Student: The target is a beta/gamma crystallin from Pseudonocardiaceae, with this sequence: MSFLPKKFAVAAAGAAVLAAVAAAQPAAAATPQMVFYTGAFLTGSKTVADLDTSGQCQNLDPVAWSAHNPSSEKVEVFYKADCAPGLPGIPNDDRRVTMLAGYYESFRLPALSYRVVD

The starting design is a 94-residue minibinder: QEETPVAKLFKKFPKLKEKMEKLLKAVENEETNFEDVLELDEEEILKEASKEDQNLIRMLIKKKNKTIEDLKNGPDGGKLYFKFFKEAGKEILQ

This is the structural model for those sequences.
């Protein structure tokens, strides 16, 4: 059942082109990551997001309806861009979602940004 | 294509799936009695689960409890959230 090259639409076919795959490994090993989903309850498309441990805000594209935090970092998730707290259209509101290490969450509104916190 | 984490969880814990299905029905029917949904022995299920599965189960239990609380108190916010749960439930409950 061995398969000859299907390098076209397939990552495995690109394996010969990816002879440098082992050389690419080192760059990503240290960066903690979080997983965002376009649907509620971990459905839809995934976005694997690198976490910036300096706590700089990161905006989501696409927006997320659920997430998993497999990292050891504490992450705040916001319903507005640029890590602005609160619900859209509500002044002086400070709501956000705190996702501890290992937590899952299905958001009540689309999430637009996130940051690592301590 | 790829099975969702919740779908994988429900294969391991069919009683949890059953209770979540009953919650969906109760929301659709605007029922106010959730005794059957609340009869789930959540501590027993958590003891049987891996650490990663425990976190997912806790998220589901939290959403169940929040949905029930919202329906009992009458705000439509719970109905809106459960509408999203229902729309995603095709993939979760398969």
């Amino acid at each position: 059942m061995s398969f000859l090259p299907k390098k076209f639409a397939v990552a495995a076919a690109g394996a010969a082109v990816l002879a440098a795959v082992a050389a690419a490994q080192p760059a990503a090993a240290a960066t903690p990551q979080m997983v965002f989903y376009t649907g509620a309850f971990l459905t839809g498309s995934k976005t694997v997001a690198d976490l910036d441990t300096s706590g700089q805000c990161q905006n989501l594209d696409p927006v997320a309806w659920s997430a998993h935090n497999p990292s050891s970092e504490k992450v705040e998730v916001f319903y507005k861009a640029d890590c602005a707290p609160g619900l859209p259209g509500i002044p002086n509101d400070d709501r956000r979602v705190t996702m501890l290490a290992g937590y899952y969450e299905s958001f009540r509104l689309p999430a637009l940004s996130y940051r690592v916190v301590d | 294509q790829e099975e969702t984490p919740v779908a994988k969880l429900f294969k391991k814990f069919p009683k949890l799936k059953e209770k979540m299905e009953k919650l969906l029905k109760a929301v659709e029917n605007e029922e106010t009695n959730f005794e059957d949904v609340l009869e789930l022995d959540e501590e027993e299920i958590l003891k049987e689960a891996s650490k990663e599965d425990q976190n997912l189960i806790r998220m589901l239990i939290k959403k169940k409890n929040k949905t029930i609380e919202d329906l009992k108190n009458g705000p439509d916010g719970g109905k809106l959230y459960f509408k999203f749960f229902k729309e995603a439930g095709k993939e979760i409950l398969q």

Where do they meet?

Tutor: The binder, mainly through helices 5 and 6, covers the target's loop from A40 to G44, its W65, and its strand from G102 to S106, continuing to F107 and R108. All structures and binding changes here are computed predictions, not measurements.

Student: In helix 5, M59 lies against the target's F41, Y104 and E105. Does M59->K hold the target more tightly?

Tutor: Seemingly not; its predicted grip loosens greatly, and no reliable pose emerges. Lysine probably pays dearly for burying a charge between aromatic rings, even with an acid nearby.

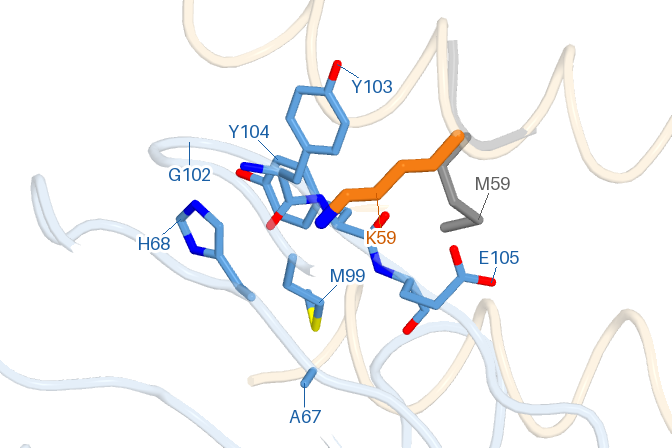
M59->K is overlaid on the earlier pose near target Y103, Y104 and E105, with the old side chain gray, the new one orange and target residues blue. Here and below, any dashes link polar atoms that lie close in one sampled model; only those that persist from model to model count as bonds in the text.

Student: Take T4->S, P5->K, E39->S and D70->H. T4 grazes target L42 and T43, P5 rests on that leucine, E39 has no stable contact, and D70 pairs with target R108. How does this compare with the start?

Tutor: Far behind on predicted binding, with no dependable placement. Losing the proline's packing or the salt bridge could matter, but the effects cannot be separated.

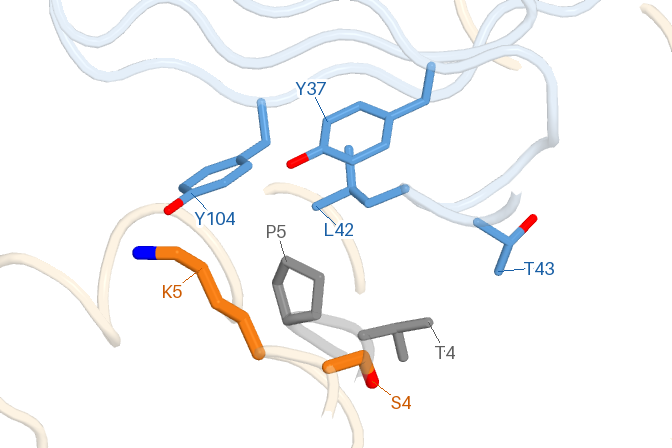
P5->K and T4->S are overlaid on the earlier pose near target Y37, L42 and T43.

Student: Does M59->I, replacing the methionine between target F41 and Y104, leave binding intact?

Tutor: No, predicted binding is badly impaired and the pose is uncertain. Hydrophobicity alone seems insufficient: isoleucine is shorter and branches near the backbone, so it may fit poorly.

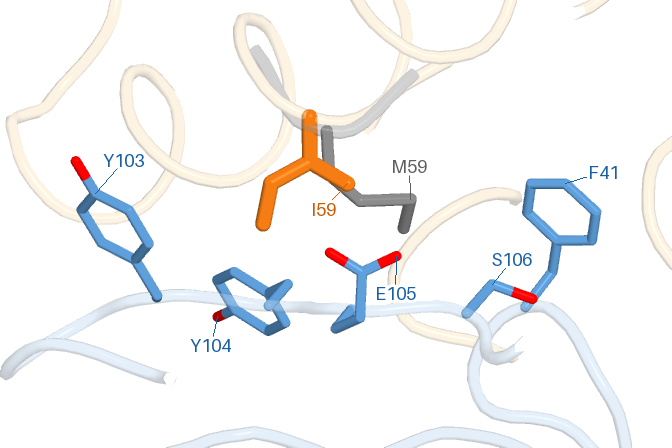
M59->I is overlaid on the earlier pose near target F41, Y104 and E105.

Student: N55 hydrogen-bonds to the target's G102 backbone and touches its Y104, while Y81 leans on its R108. Is N55->Q with Y81->D an improvement?

Tutor: No, it is a large predicted step backward, without a trustworthy pose. Glutamine may overshoot the hydrogen bond, or the missing ring may cost packing.

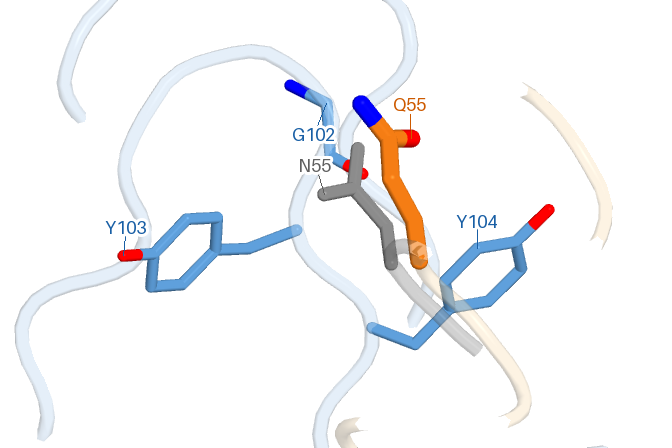
N55->Q is shown with target G102, Y103 and Y104.

Student: E52 only brushes target Y104, one of the rings that binder M59 covers. Does E52->R with M59->S grip more tightly?

Tutor: Apparently not; the modelled grip is much looser, with no settled pose. Serine probably leaves the methionine's space unfilled, though the arginine may contribute.

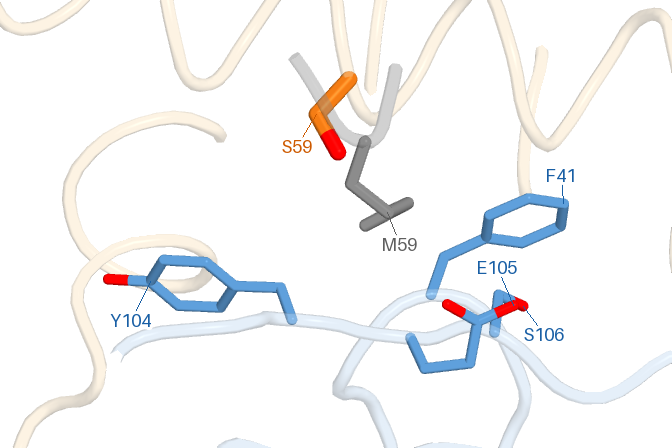
M59->S is shown with target F41, Y104 and E105.

Student: In helix 6, F84 rests on target W65. How does F84->Q stack up against the start?

Tutor: Ahead in predicted binding, so it becomes the current lead. Q84 still touches the target's W65, reaches its A40 and hydrogen-bonds to its F107 backbone, although binder I92 leaves target F41. An amide can satisfy a backbone polar group as a phenyl ring cannot, which likely explains the gain.

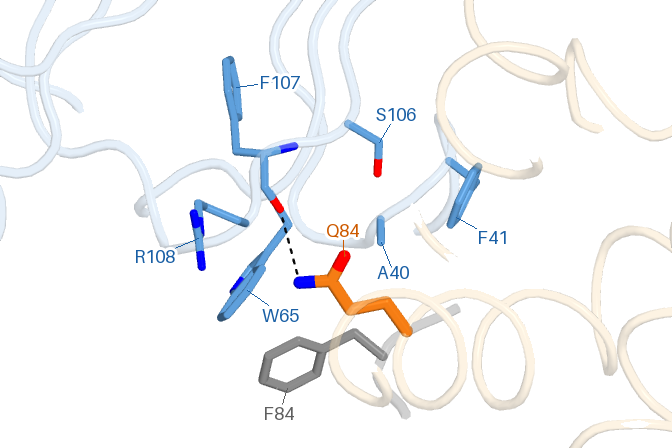
F84->Q is shown with target A40, W65 and F107.

Student: M59 and F85 both touch target F41. Does adding M59->E and F85->M to the current lead preserve binding?

Tutor: No, predicted binding suffers severely, and no reliable complex forms. Glutamate beside target E105 may be repelled, and replacing binder F85 removes an aromatic partner.

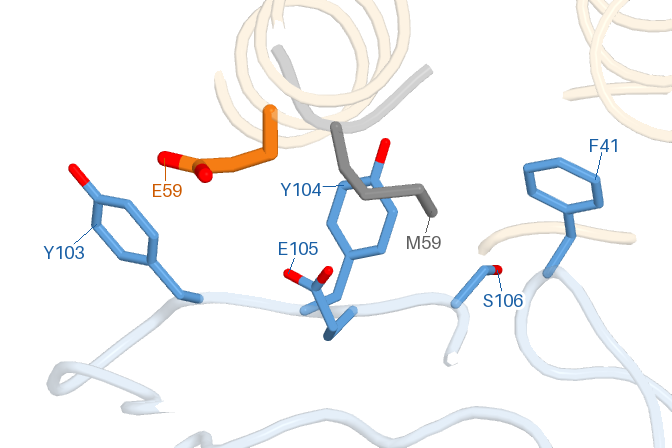
M59->E is shown with target F41, Y104 and E105.

Student: Consider E2->W, V6->M, N55->S and A88->Y. E2 grazes target K46, V6 grazes target F41 and L42, N55 bonds to target G102, and A88 sits against target F41. Is this an improvement?

Tutor: No, a major predicted setback, with placement unresolved. Serine may be too short for the hydrogen bond, or tyrosine too bulky; neither is isolated.

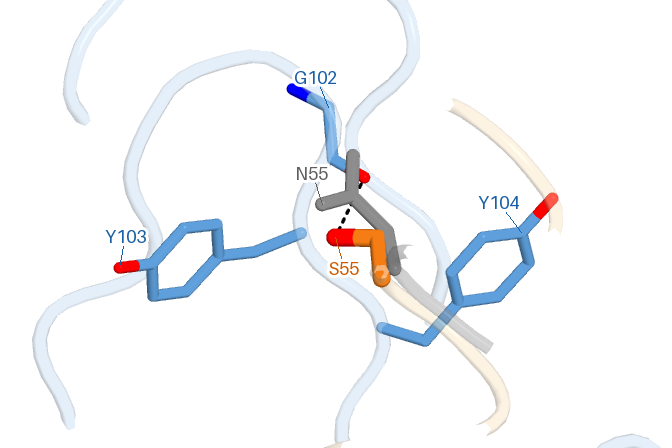
N55->S is shown with target G102, Y103 and Y104.

Student: Does A88->W alone, at that contact with target F41, tighten the hold?

Tutor: Seemingly not; the predicted hold loosens. W88 still touches that ring and M59 gains target S106, but Y81, Q84 and E91 lose their packing on target R108, A40 and T43, respectively. The bulk probably nudges helix 6 out of place.

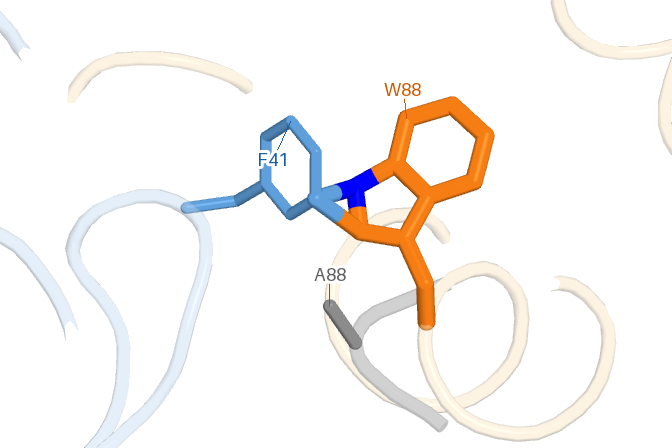
A88->W is shown beside target F41, with the old binder overlaid on the new pose.

Student: M59 spans target F41, Y104 and E105, and E91 lies on target T43. How does M59->L with E91->I compare with the current lead?

Tutor: Far behind, by prediction. L59 keeps the target's Y104 and E105 but loses its F41, I91 has no lasting contact, and Q84 leaves target A40. Leucine may lack methionine's reach, though either substitution could be responsible.

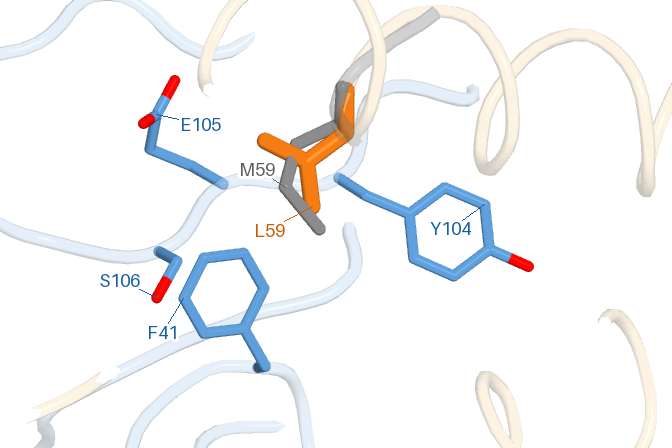
M59->L is shown with target F41, Y104 and E105.

Student: L56 touches target Y104, and L80 touches target R108. Do L56->W and L80->K leave binding intact?

Tutor: No, computed binding falls sharply, leaving no credible pose. Tryptophan may crowd the tyrosine, while lysine brings a positive charge toward the arginine.

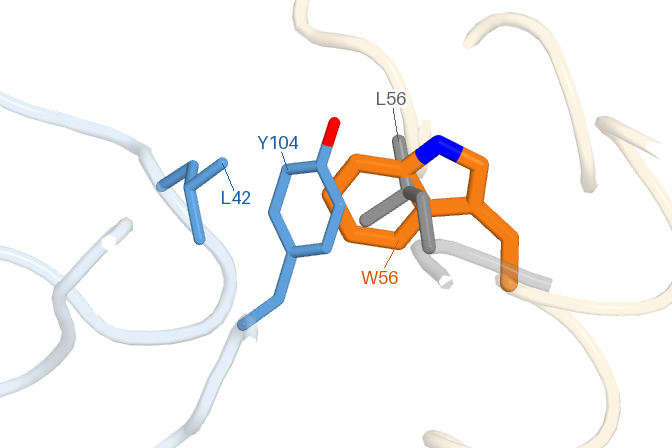
L56->W is shown with target L42 and Y104.

Student: K63 touches the target's F41 and S106, forms a salt bridge with its E105 and bonds to its S106 backbone. E2 brushes target K46, while Y81 and E91 meet target R108 and T43. Are E2->A, K63->V, Y81->R and E91->P an improvement?

Tutor: No, a predicted step backward. V63 keeps only target F41, A2 and R81 make no steady contact, and P91 retains target T43. Losing the lysine's polar bonds is one plausible cause among several.

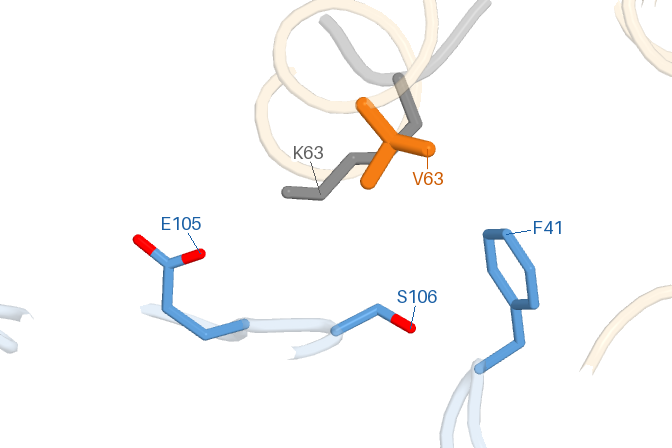
K63->V is shown with target F41, E105 and S106.

Student: L60 rests on target F41, and L80 on target R108. Does L60->I with L80->I hold on more tightly?

Tutor: Seemingly yes, the prediction says, and this becomes the current lead. I60 loses steady contact and I80 moves to target W65. Binder V6 and M20 gain target F41, K66 gains target R108, and Q84 loses target A40. The helices may settle differently, but neither substitution can take sole credit.

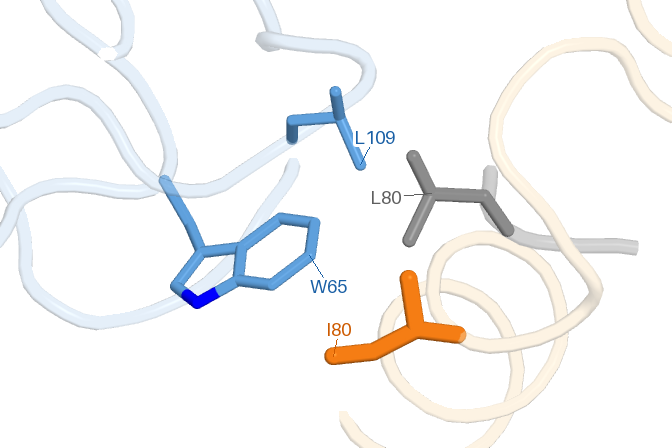
L80->I is shown near target W65 and L109, with the old binder overlaid on the new pose.

Student: K63 bonds to target E105 and S106, and here I92 touches target F41. How does K63->L with I92->M stack up?

Tutor: Behind the current lead in predicted binding. Both new residues touch target F41, and L63 still meets target S106, but its salt bridge and hydrogen bond are gone. As with valine, packing probably cannot replace them, though M92 may contribute.

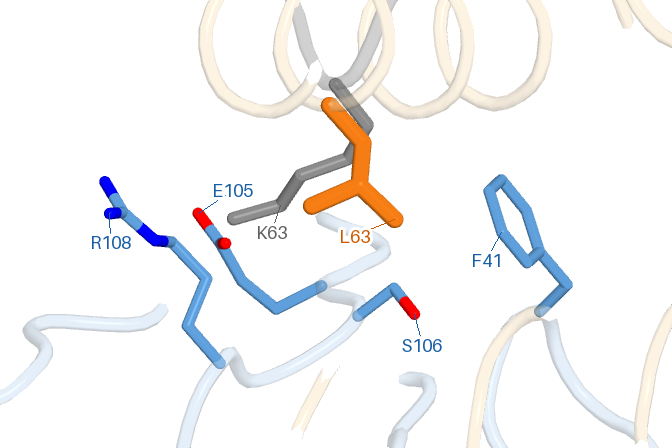
K63->L is shown with target F41, E105 and S106.

Student: L56 touches target Y104, D76 pairs with target R95, G77 grazes target L109, and E91 meets target T43. Does binding survive L56->Y, D76->A, G77->M and E91->Q intact?

Tutor: No, it is predicted to weaken greatly. Y56 and Q91 gain backbone hydrogen bonds to target F41 and G44, respectively, and M77 skims target R108. However, the salt bridge disappears, and V6 and A88 leave target F41. Those losses may outweigh the new bonds.

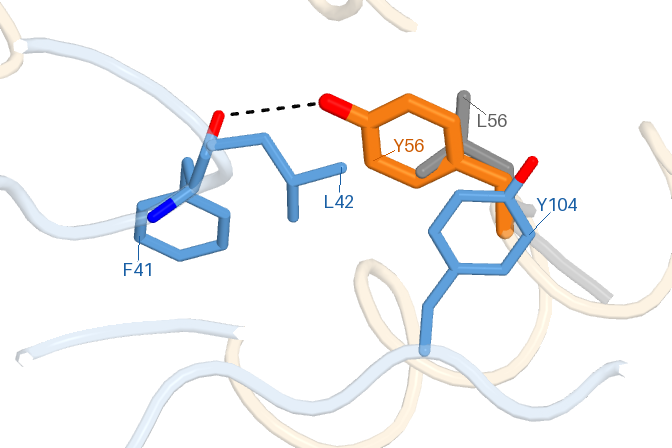
L56->Y is shown with target F41, L42 and Y104.

Student: L56 lies on target Y104, and A88 against target A40 and F41. Is L56->Y with A88->V an improvement?

Tutor: No, a large predicted step backward. Y56 again bonds to the target's F41 backbone, but V88 only skims the surface, and binder V6 and M20 lose target F41. Either larger residue might wedge the interface apart.

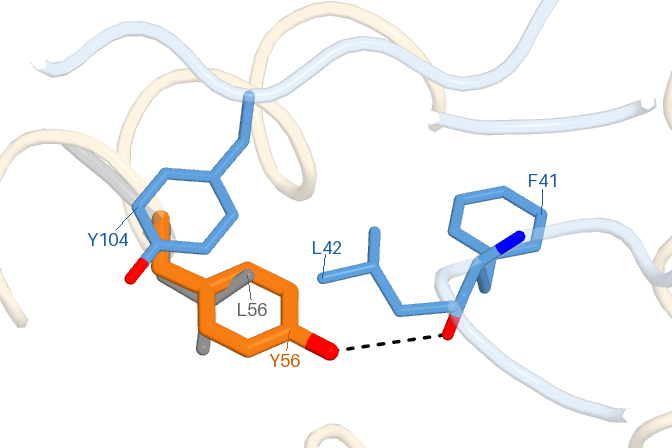
L56->Y is drawn beside target F41, L42 and Y104.

Student: E21, in helix 2, has no stable target contact. Does E21->K tighten the grip?

Tutor: Seemingly not; the predicted grip stays similar, and the current lead stands. K21 makes no stable contact either, which probably explains why reversing the charge matters little.

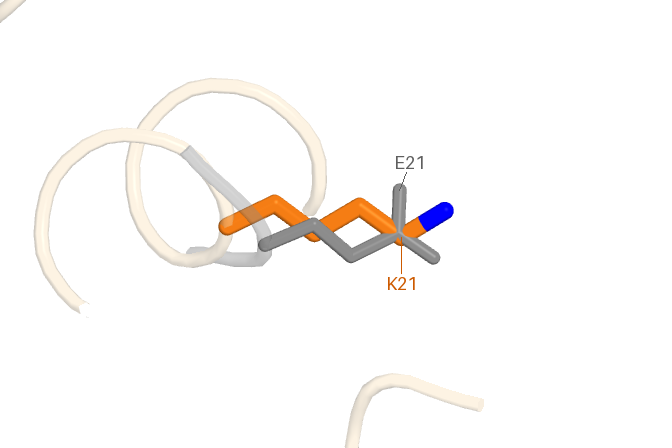
E21->K is shown with no target residue close enough to draw.

Student: What about E21->K, I60->L, P75->N and G89->A together? P75 brushes target R108, and the others lack steady contact. How does this compare?

Tutor: Ahead in predicted binding, making it the current lead. L60 regains target F41, while K21, N75 and A89 make no lasting contact. T4 gains target T43, and Q84 gains target A40 and F41. Meanwhile V6 and M20 leave target F41, and K62 loses its salt bridge to target E105. Alanine may steady helix 6, but the contacts do not identify the cause.

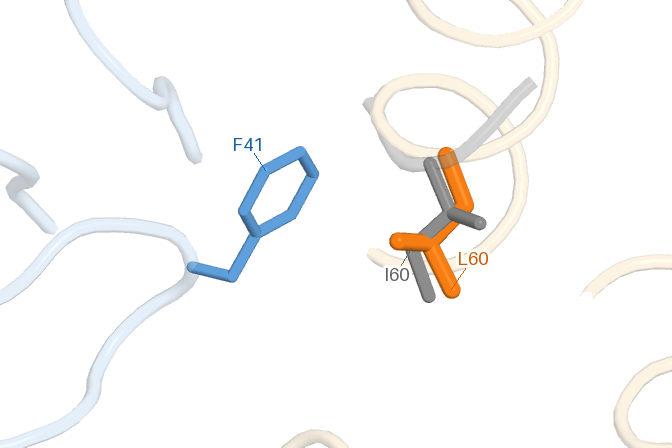
I60->L is shown with target F41.

Student: Which design is best overall?

Tutor: That one, which has a confidently modelled interface and is predicted to bind far better than the start. It carries E21->K, P75->N, L80->I, F84->Q and G89->A, with leucine back at 60: QEETPVAKLFKKFPKLKEKMKKLLKAVENEETNFEDVLELDEEEILKEASKEDQNLIRMLIKKKNKTIEDLKNGNDGGKIYFKQFKEAAKEILQ

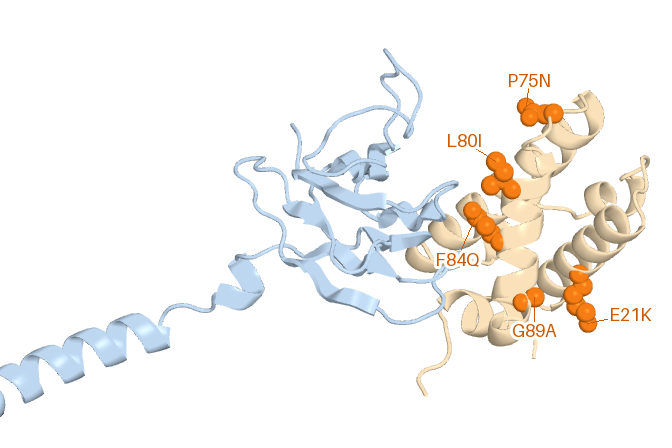
The whole final complex shows the target in pale blue and the binder in pale orange, with side chains that differ from the start as orange spheres.

Student: What does this target want from a binder?

Tutor: The predictions favor close hydrophobic packing around target F41 and Y104, supplied by binder L56, M59, L60, F85 and A88. Single substitutions give the clearest lessons: keep long, unbranched methionine at 59, prefer small alanine to tryptophan at 88, and use glutamine at 84 to reach the target's backbone.

Combined substitutions suggest, less firmly, asparagine at 55 for the target's G102 backbone and lysine at 63 for its E105 and S106. Leucine and isoleucine each appear in improved designs at 60 and 80. The predictions favor avoiding charged, short or branched residues at 59, added bulk at 56 and 88, and purely hydrophobic side chains at 63.